Target, a PUM-HD domain-containing protein from Tylenchina (possibly a single domain of it): NYVIQHVIEYGAPEDRDRIVNEIRGDVLKFAQHKFASNVIEKCLTCGASHHKNMLITEVCGNPNDGTPTPLLDMMRDPYANYVVQKMLDVADSPHRKKMMLAIKPHIPSLRKFNYGK

Starting binder, a nanobody (VHH): QVQLVESGGGLVQPGGSLRLSCAASGIIYISDRVGWYRQAPGKQRELVARSILGILTEYADSVKGRFTISRDNDKSTVYLQMNSLKPEDTAVYYCNIRRYDPGGGETYESWGQGTQVTVSS

Backbone model:
């Protein structure tokens, strides 16, 4: 766990690319895991902009087709909700807006657990 | 492309144990997704165990609590410890590594040729 986080933080760019690519496509699954969620958070903190944007875009899903986005599942999860918070912290303006648009239809169902959202 | 050779299969009685080994021809990266699959006669190949980033492990429901995947990066070897073996575990077991190549932007998989495990009284 901490070895992977060390590689993300101090390792070569291609090693970081390999780790992020292994998470790609499965962000929800990794985010719901006690230890793997920390790896995602480290990628968000230390990663290049394109890595951050890719991970954020994946959890936003496709709101135009009415398919449930991974964000709702993540916000309800004991570990993944912290990943969502980190994504909001590091997102640039367009990606933060995309996240908020994905969250907005579900705010009434979430207010029981998070005030001020 | 990494070459994989499985060993440690054989005939064992129900309730017995086996340890499968998978020797890789090169370094196994921590980012590599490593796994064991099995295929019984007349059935599709199924996932048995998978290790992702050395953190997340996944097991088929039928083997949970009995099988353990591990790796030894110093020896470039992946292991499957199989305990409390049942006749239903009889299959050819395959080692797999899935690796992302940043240079080409592609993911590729390497498979071993398999090792037979037979559980019979």
């Amino acid at each position: 766990n901490y070895v992977i986080q060390h590689v993300i933080e101090y390792g070569a760019p291609e090693d970081r690319d390999r780790i992020v690519n292994e998470i790609r496509g499965d962000v929800l699954k990794f985010a719901q895991h006690k230890f793997a969620s920390n790896v995602i958070e480290k990628c968000l903190t230390c990663g290049a902009s394109h890595h951050k944007n890719m991970l954020i875009t994946e959890v936003c899903g496709n709101p135009n087709d009415g398919t449930p986005t991974p964000l709702l599942d993540m916000m309800r999860d004991p570990y993944a909700n912290y990943v969502v918070q980190k994504m909001l912290d590091v997102a640039d303006s367009p990606h933060r807006k995309k996240m908020m648009l994905a969250i907005k239809p579900h705010i009434p169902s979430l207010r029981k657990f998070n005030y001020g959202k | 492309q990494v070459q994989l050779v499985e060993s440690g299969g054989g005939l064992v009685q129900p309730g017995g144990s086996l340890r499968l080994s998978c020797a890789a021809s090169g370094i196994i990266y921590i980012s590599d997704r490593v796994g064991w699959y099995r295929q019984a006669p007349g059935k599709q190949r199924e996932l048995v165990a998978r290790s992702i980033l050395g953190i997340l492990t996944e097991y088929a429901d039928s083997v949970k609590g009995r099988f353990t995947i591990s790796r030894d990066n110093d020896k470039s070897t992946v292991y499957l410890q199989m305990n409390s073996l049942k006749p239903e575990d009889t299959a050819v077991y395959y080692c797999n590594i899935r690796r992302y190549d940043p240079g080409g932007g592609e993911t590729y998989e390497s498979w071993g040729q398999g090792t037979q495990v037979t559980v019979s009284s």

The site was a largely helical surface of the target, with hydrophobic residues (I4, I19, F30, F35, A36 and V39) alongside polar and charged ones. In the starting design, the binder's CDR1 lay against target I4, R18 and I19 and formed a salt bridge with E22. CDR2 covered much of the hydrophobic surface, reached H33 and formed a salt bridge with K29, while CDR3 rested on E14, D17, R18 and N21.

All structures and changes in binding described here were computed, not measured. Residues are numbered sequentially along each chain, without an antibody numbering scheme, and every mutation is in the binder.

## Variant 1: Y100R

Y100R produced much looser predicted binding than the starting design. Binder Y100, in CDR3, had packed against target R18 and N21. The arginine variant could not be placed on the target with confidence, so its contacts were unknown. A long, positively charged side chain may have been a poor neighbour for the target's R18, which carries the same charge.

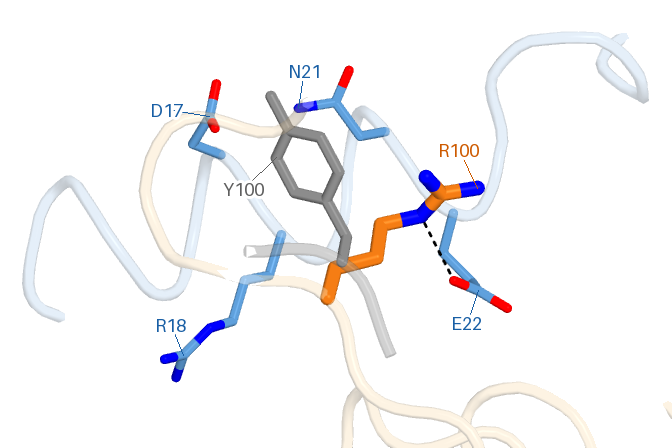
Y100R near target D17, R18, N21 and E22, with the old side chain in gray, the new one in orange and target residues in blue. Only one of the repeated predictions is pictured each time, with dashes for its possible hydrogen bonds; a bond that most other predictions lack is treated as absent in the text.

## Variant 2: S31I

After S31I, the binder was predicted to bind more loosely. Binder S31, in CDR1, had sat against target R18 and I19, and no reliable pose emerged for the variant. Although isoleucine might seem a natural partner for I19, it is much bulkier than serine and may not have fitted the space.

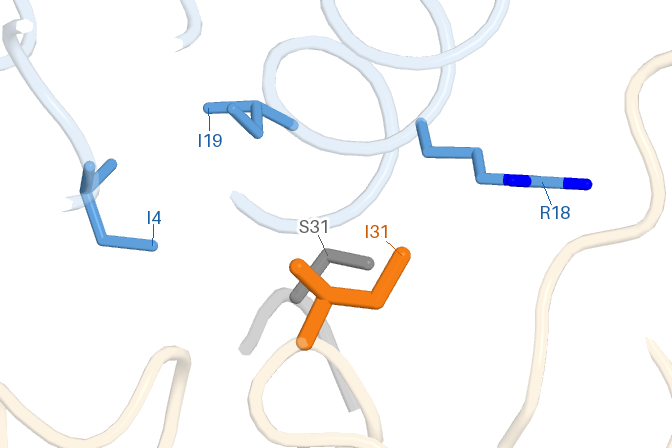
S31I shown with target I4, R18 and I19.

## Variant 3: L53I

L53I was computed to be unfavorable for binding. Binder L53, in CDR2, had contacted target I4, I19, E22 and F30, and the variant's position on the target was uncertain. Isoleucine matches leucine in size and hydrophobicity but branches closer to the backbone, which suggested that side-chain shape mattered here.

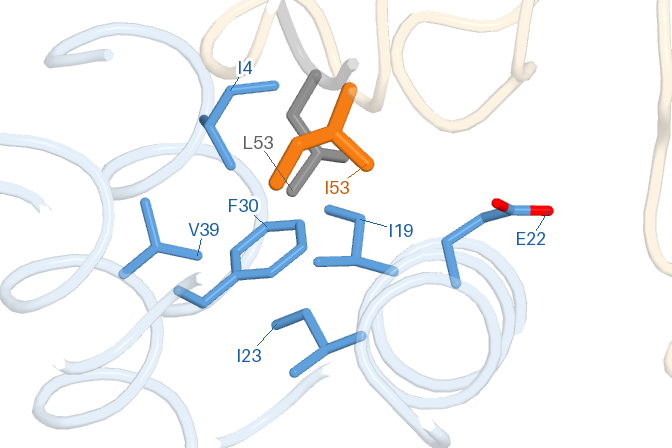
L53I among target I4, I19, E22, I23, F30 and V39.

## Variant 4: G54A

The G54A variant's predicted affinity was roughly maintained. Neither glycine nor alanine at this CDR2 position made a consistent contact with the target. Elsewhere, binder I30 gained a contact with target V3, without evident benefit. The added methyl group seemed to be tolerated, but the mutation was not carried forward.

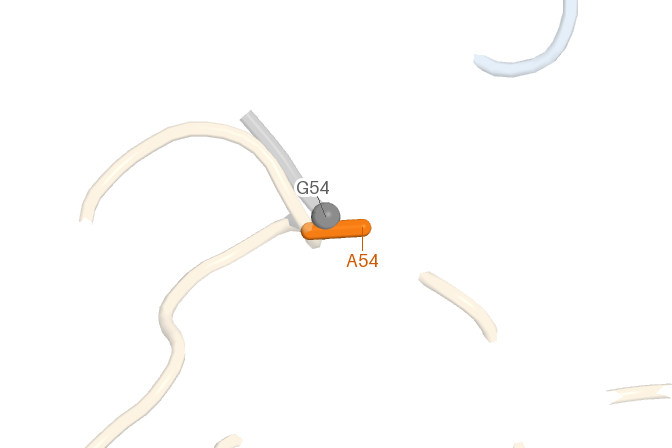
G54A, with no target residue near enough to be drawn.

## Variant 5: S31K

S31K appeared to impair modelled binding severely. Serine had contacted target R18 and I19, whereas the lysine variant had no dependable pose. Lysine would add both length and a positive charge beside R18, and that combination may explain why it fared worse than isoleucine.

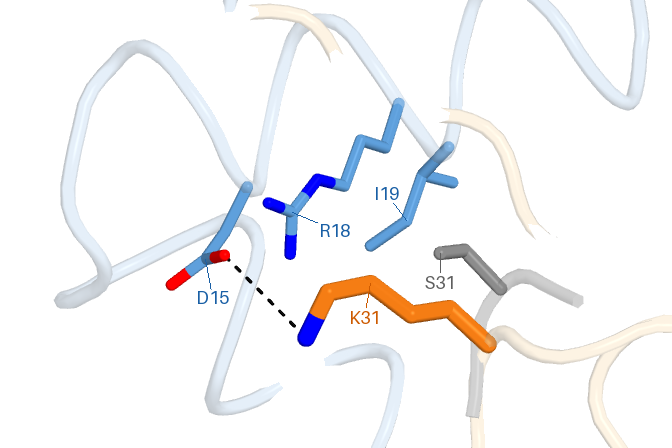
S31K near target D15, R18 and I19.

## Variant 6: T107D

The main effect of T107D was to weaken the predicted interaction. Binder T107, in CDR3, had only grazed target N21, and the variant's binding geometry was unresolved. So marginal a contact did not explain the result, although an effect on the shape of the loop was possible.

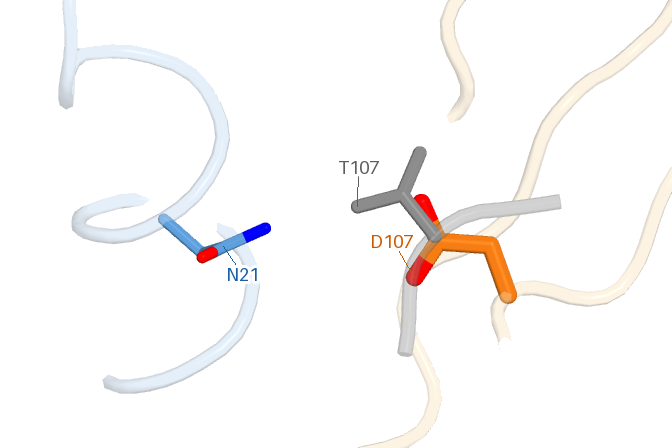
T107D beside target N21.

## Variant 7: R33H

R33H gave far looser computed binding than the starting design. Binder R33, in CDR1, had formed a salt bridge with target E22, and the histidine variant could not be positioned reliably. Histidine is shorter than arginine and mostly uncharged at neutral pH, so it was probably unable to sustain that pairing.

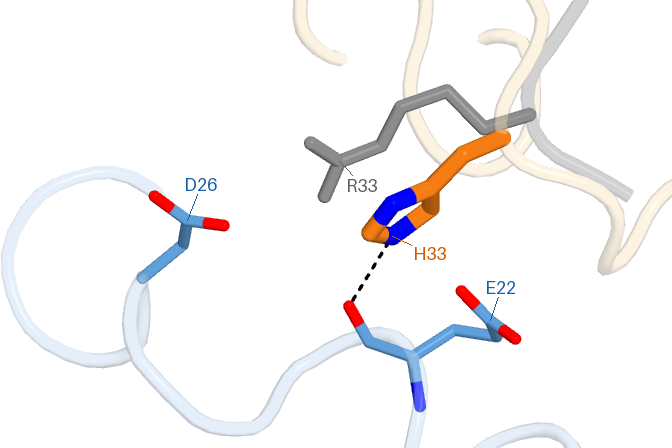
R33H with target E22 and D26.

## Variant 8: Y29R

With Y29R, the binder was expected to bind less tightly. Binder Y29, in CDR1, had packed against target R18, and the variant's pose was in doubt. An aromatic ring can lie favorably against an arginine side chain, whereas another arginine would bring like charges together, a plausible cause of the decline.

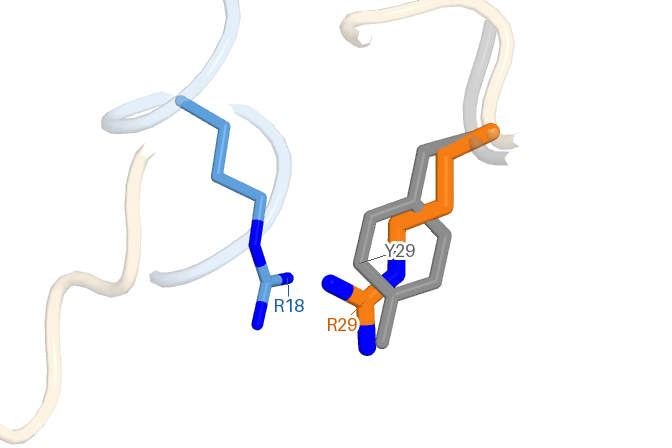
Y29R next to target R18.

## Variant 9: S31V

S31V had an unfavorable effect on predicted binding. As with the earlier replacements of this serine, no trustworthy arrangement on the target was obtained. Even valine, the smallest of them, was a poor substitute. The spot against target R18 and I19 may have been too confined for anything larger than serine, though loss of the hydroxyl could also have contributed.

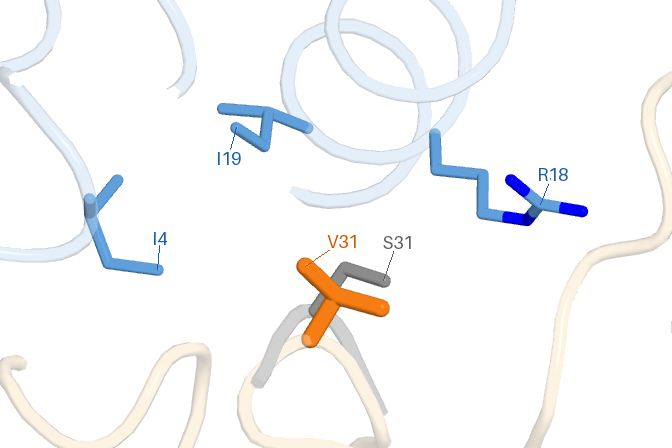
S31V alongside target I4, R18 and I19.

## Variant 10: E58Q

The E58Q variant's predicted affinity decreased sharply. Binder E58, in CDR2, had formed a salt bridge with target K29, and the variant's contacts could not be established. Glutamine keeps nearly the same size and shape as glutamate but lacks its charge, which pointed to the attraction to K29 as the important feature.

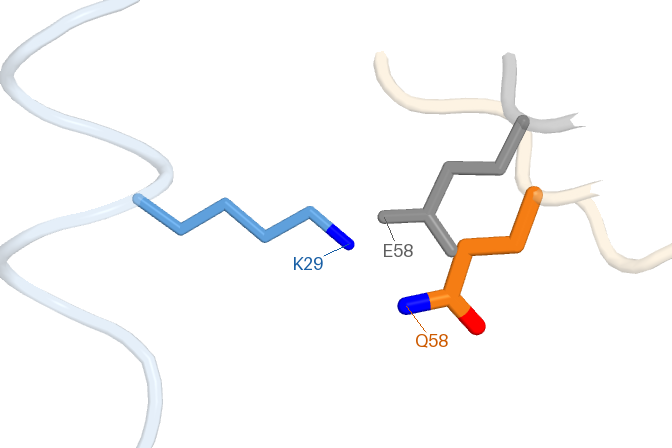
E58Q and target K29.

## Variant 11: L56P

L56P appeared to impair binding in the model. Binder L56, in CDR2, had rested against target H33, and the proline variant yielded no convincing pose. Proline restricts the backbone and removes its amide hydrogen, so it may have distorted the loop that also carried L53 and I55.

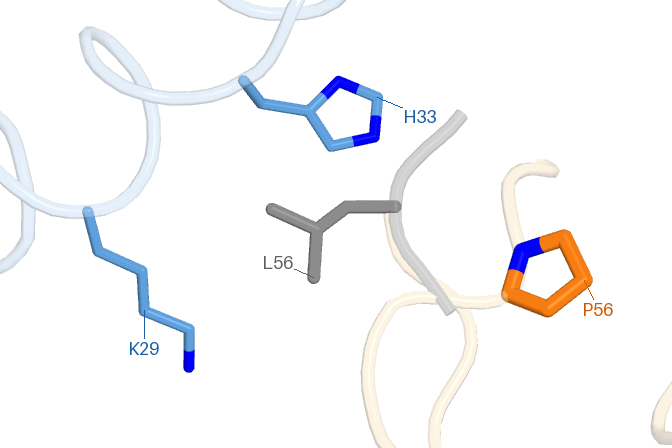
L56P, with the variant superimposed on the earlier design's pose, near target K29 and H33.

## Variant 12: L56G

L56G weakened the computed interaction, and its pose was likewise uncertain. Glycine leaves no side chain to meet target H33 and makes the backbone more flexible. Together with the proline result, this suggested that the position needed some hydrophobic bulk on an ordinary backbone.

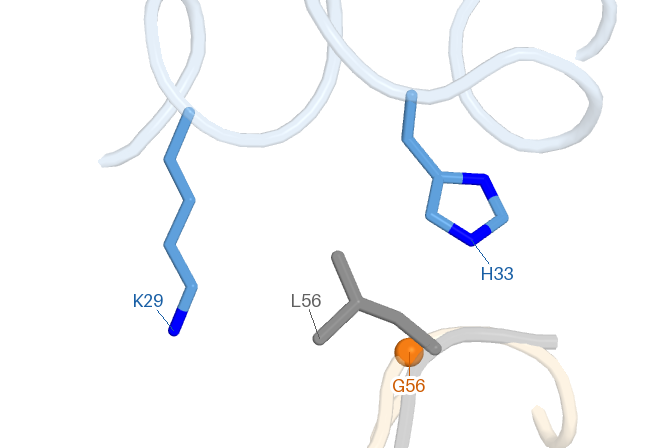
L56G near target K29 and H33.

## Variant 13: Y100N

Y100N produced tighter predicted binding than the starting design. Tyrosine had simply packed against target R18 and N21. Asparagine still contacted R18, but also hydrogen-bonded to it through its own backbone, bonded to the backbone of R18, and formed hydrogen bonds with target N21 and E22. Nearby, binder R99 came to rest on R18, and the backbone of binder D101 bonded to N21.

A short, neutral amide probably let CDR3 settle against this polar stretch of helix in a way that the larger tyrosine and arginine did not. This variant became the best design so far.

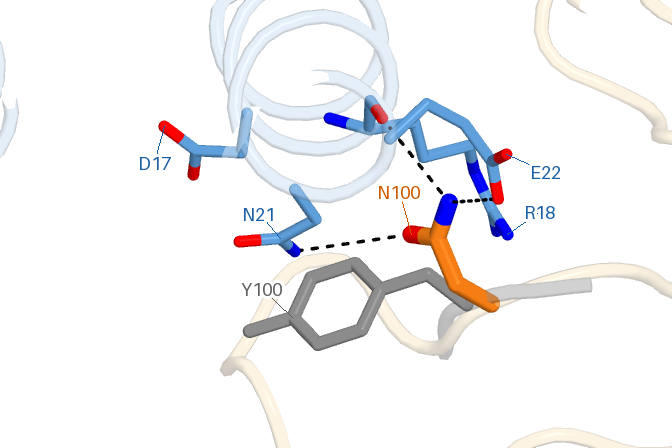
Y100N with target D17, R18, N21 and E22.

## Variant 14: L53T

After L53T was added to the Y100N design, the binder was predicted to bind much more loosely. In that design, binder L53 had packed against target I19, E22 and F30, and the threonine variant could not be placed with any certainty. Threonine branches near the backbone, like isoleucine, and is also smaller and polar. It probably filled this largely hydrophobic spot poorly.

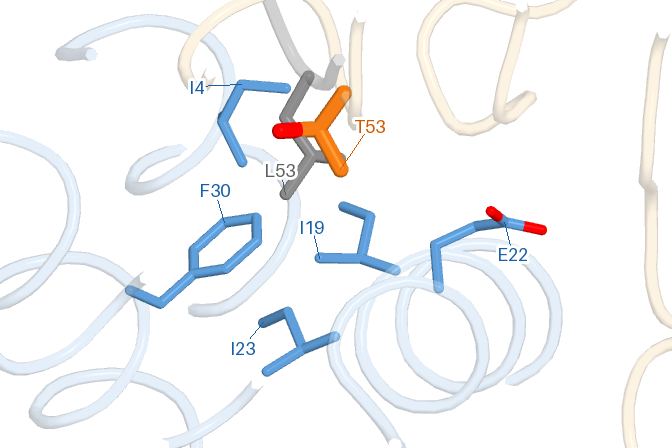
L53T among target I4, I19, E22, I23 and F30.

## Variant 15: L56V

L56V was predicted to be favorable relative to the Y100N design. Binder L56 had by then contacted both F30 and H33 of the target, and valine kept those partners. Elsewhere, binder R33 gained packing against target E22 and binder I55 against V39, while binder L53 lost contact with F30.

The contacts at position 56 did not themselves explain the gain. A more compact hydrophobic side chain may have let the loop seat better, without the backbone effects of proline or glycine. Y100N/L56V became the best design so far.

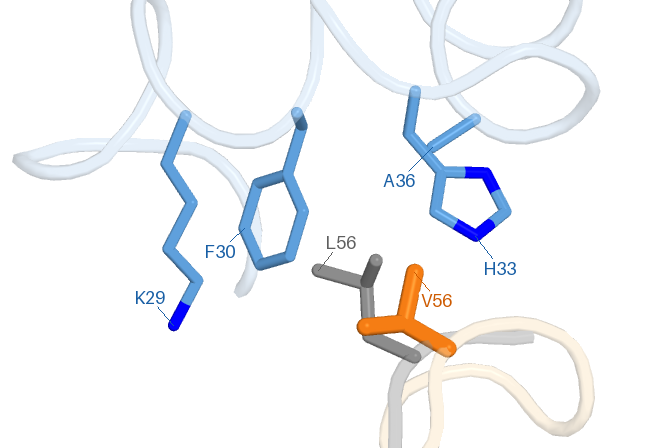
L56V beside target K29, F30, H33 and A36.

## Variant 16: I52R

The I52R variant's predicted affinity increased over that of Y100N/L56V. Binder I52, in CDR2, had packed against target F30. Arginine retained this contact and added salt bridges with target E22 and D26 and a hydrogen bond to the backbone of E22, although it also lay near the like charge of target K29.

The rest of the interface shifted. Binder I30 gained target I19, and binder L53 exchanged I19 for I23 and F30. Binder I55 lost V39, and binder N100 lost its hydrogen bond to E22. The reach and broad bonding capacity of arginine's guanidinium group apparently outweighed these losses, and Y100N/L56V/I52R became the best design so far.

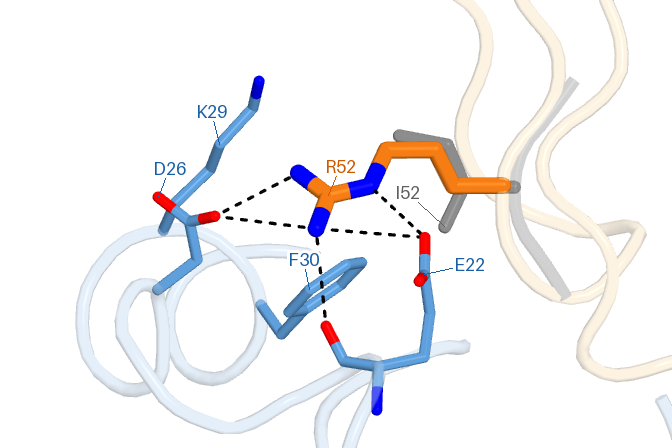
I52R with target E22, D26, K29 and F30.

## Variant 17: Y29F

Y29F appeared to have essentially no effect on predicted binding relative to Y100N/L56V/I52R. Phenylalanine packed against target R18 just as tyrosine had. Taken with Y29R, this suggested that the ring was useful and the hydroxyl dispensable. The best design so far retained Y29.

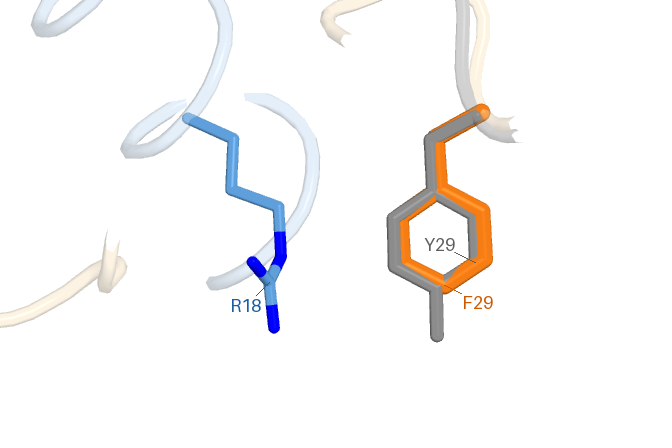
Y29F against target R18.

## Variant 18: R52K

R52K greatly weakened the predicted interaction compared with the best design so far. Lysine kept the salt bridge with target D26 and the contact with F30, but merely packed against E22, without arginine's salt bridge or its hydrogen bond to that residue's backbone. Elsewhere, binder L53 exchanged target I4 for I19, binder I55 gained I4 and H33, binder I30 lost I19, and binder V56 lost H33.

Positive charge alone was evidently insufficient. Lysine's single amino group probably could not span E22 and D26 as the guanidinium group had, and R52 was kept.

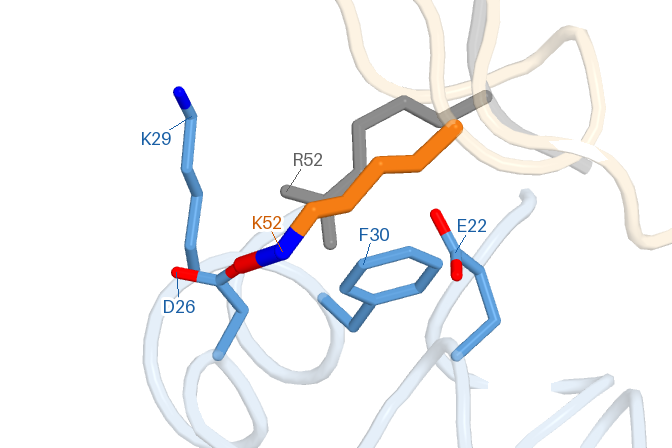
R52K with target E22, D26, K29 and F30.

## The resulting design and the target's preferences

The best design overall was Y100N/L56V/I52R: QVQLVESGGGLVQPGGSLRLSCAASGIIYISDRVGWYRQAPGKQRELVARSRLGIVTEYADSVKGRFTISRDNDKSTVYLQMNSLKPEDTAVYYCNIRRNDPGGGETYESWGQGTQVTVSS

It was predicted to bind far better than the starting design, with moderate confidence in the modelled interface.

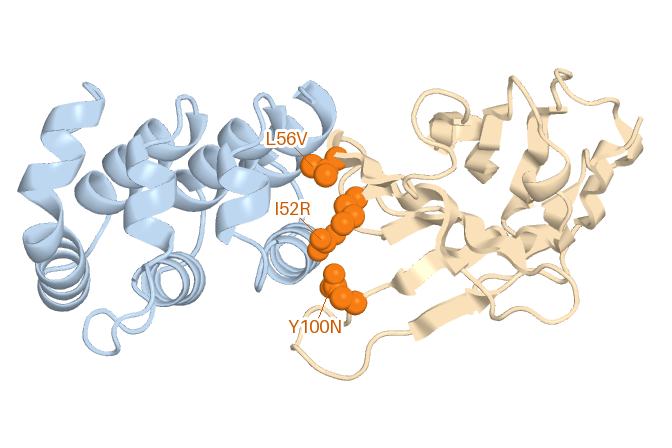
The whole final complex, with the target in pale blue, the binder in pale orange and the side chains that differ from the start as orange spheres.

The predictions favored specific partners for the target's charged residues: binder R33 for E22, binder R52 for E22 and D26, and binder E58 for K29. Histidine at 33, lysine at 52 and glutamine at 58 each carried a large predicted penalty.

On the hydrophobic surface, they favored leucine at binder position 53, against target I4, I23 and F30, and the compact valine at 56, against F30 and H33. Binder I30 and I55 also covered this surface but were never varied. Isoleucine or threonine at 53 and proline or glycine at 56 were disfavored.

Around target R18 and N21, the predictions favored an aromatic ring at binder position 29, the small serine at 31 and a hydrogen-bonding asparagine at 100. They argued against aspartate at 107, bulkier residues at 31, and positive side chains at 29, 31 or 100, all three of which lay against the target's R18.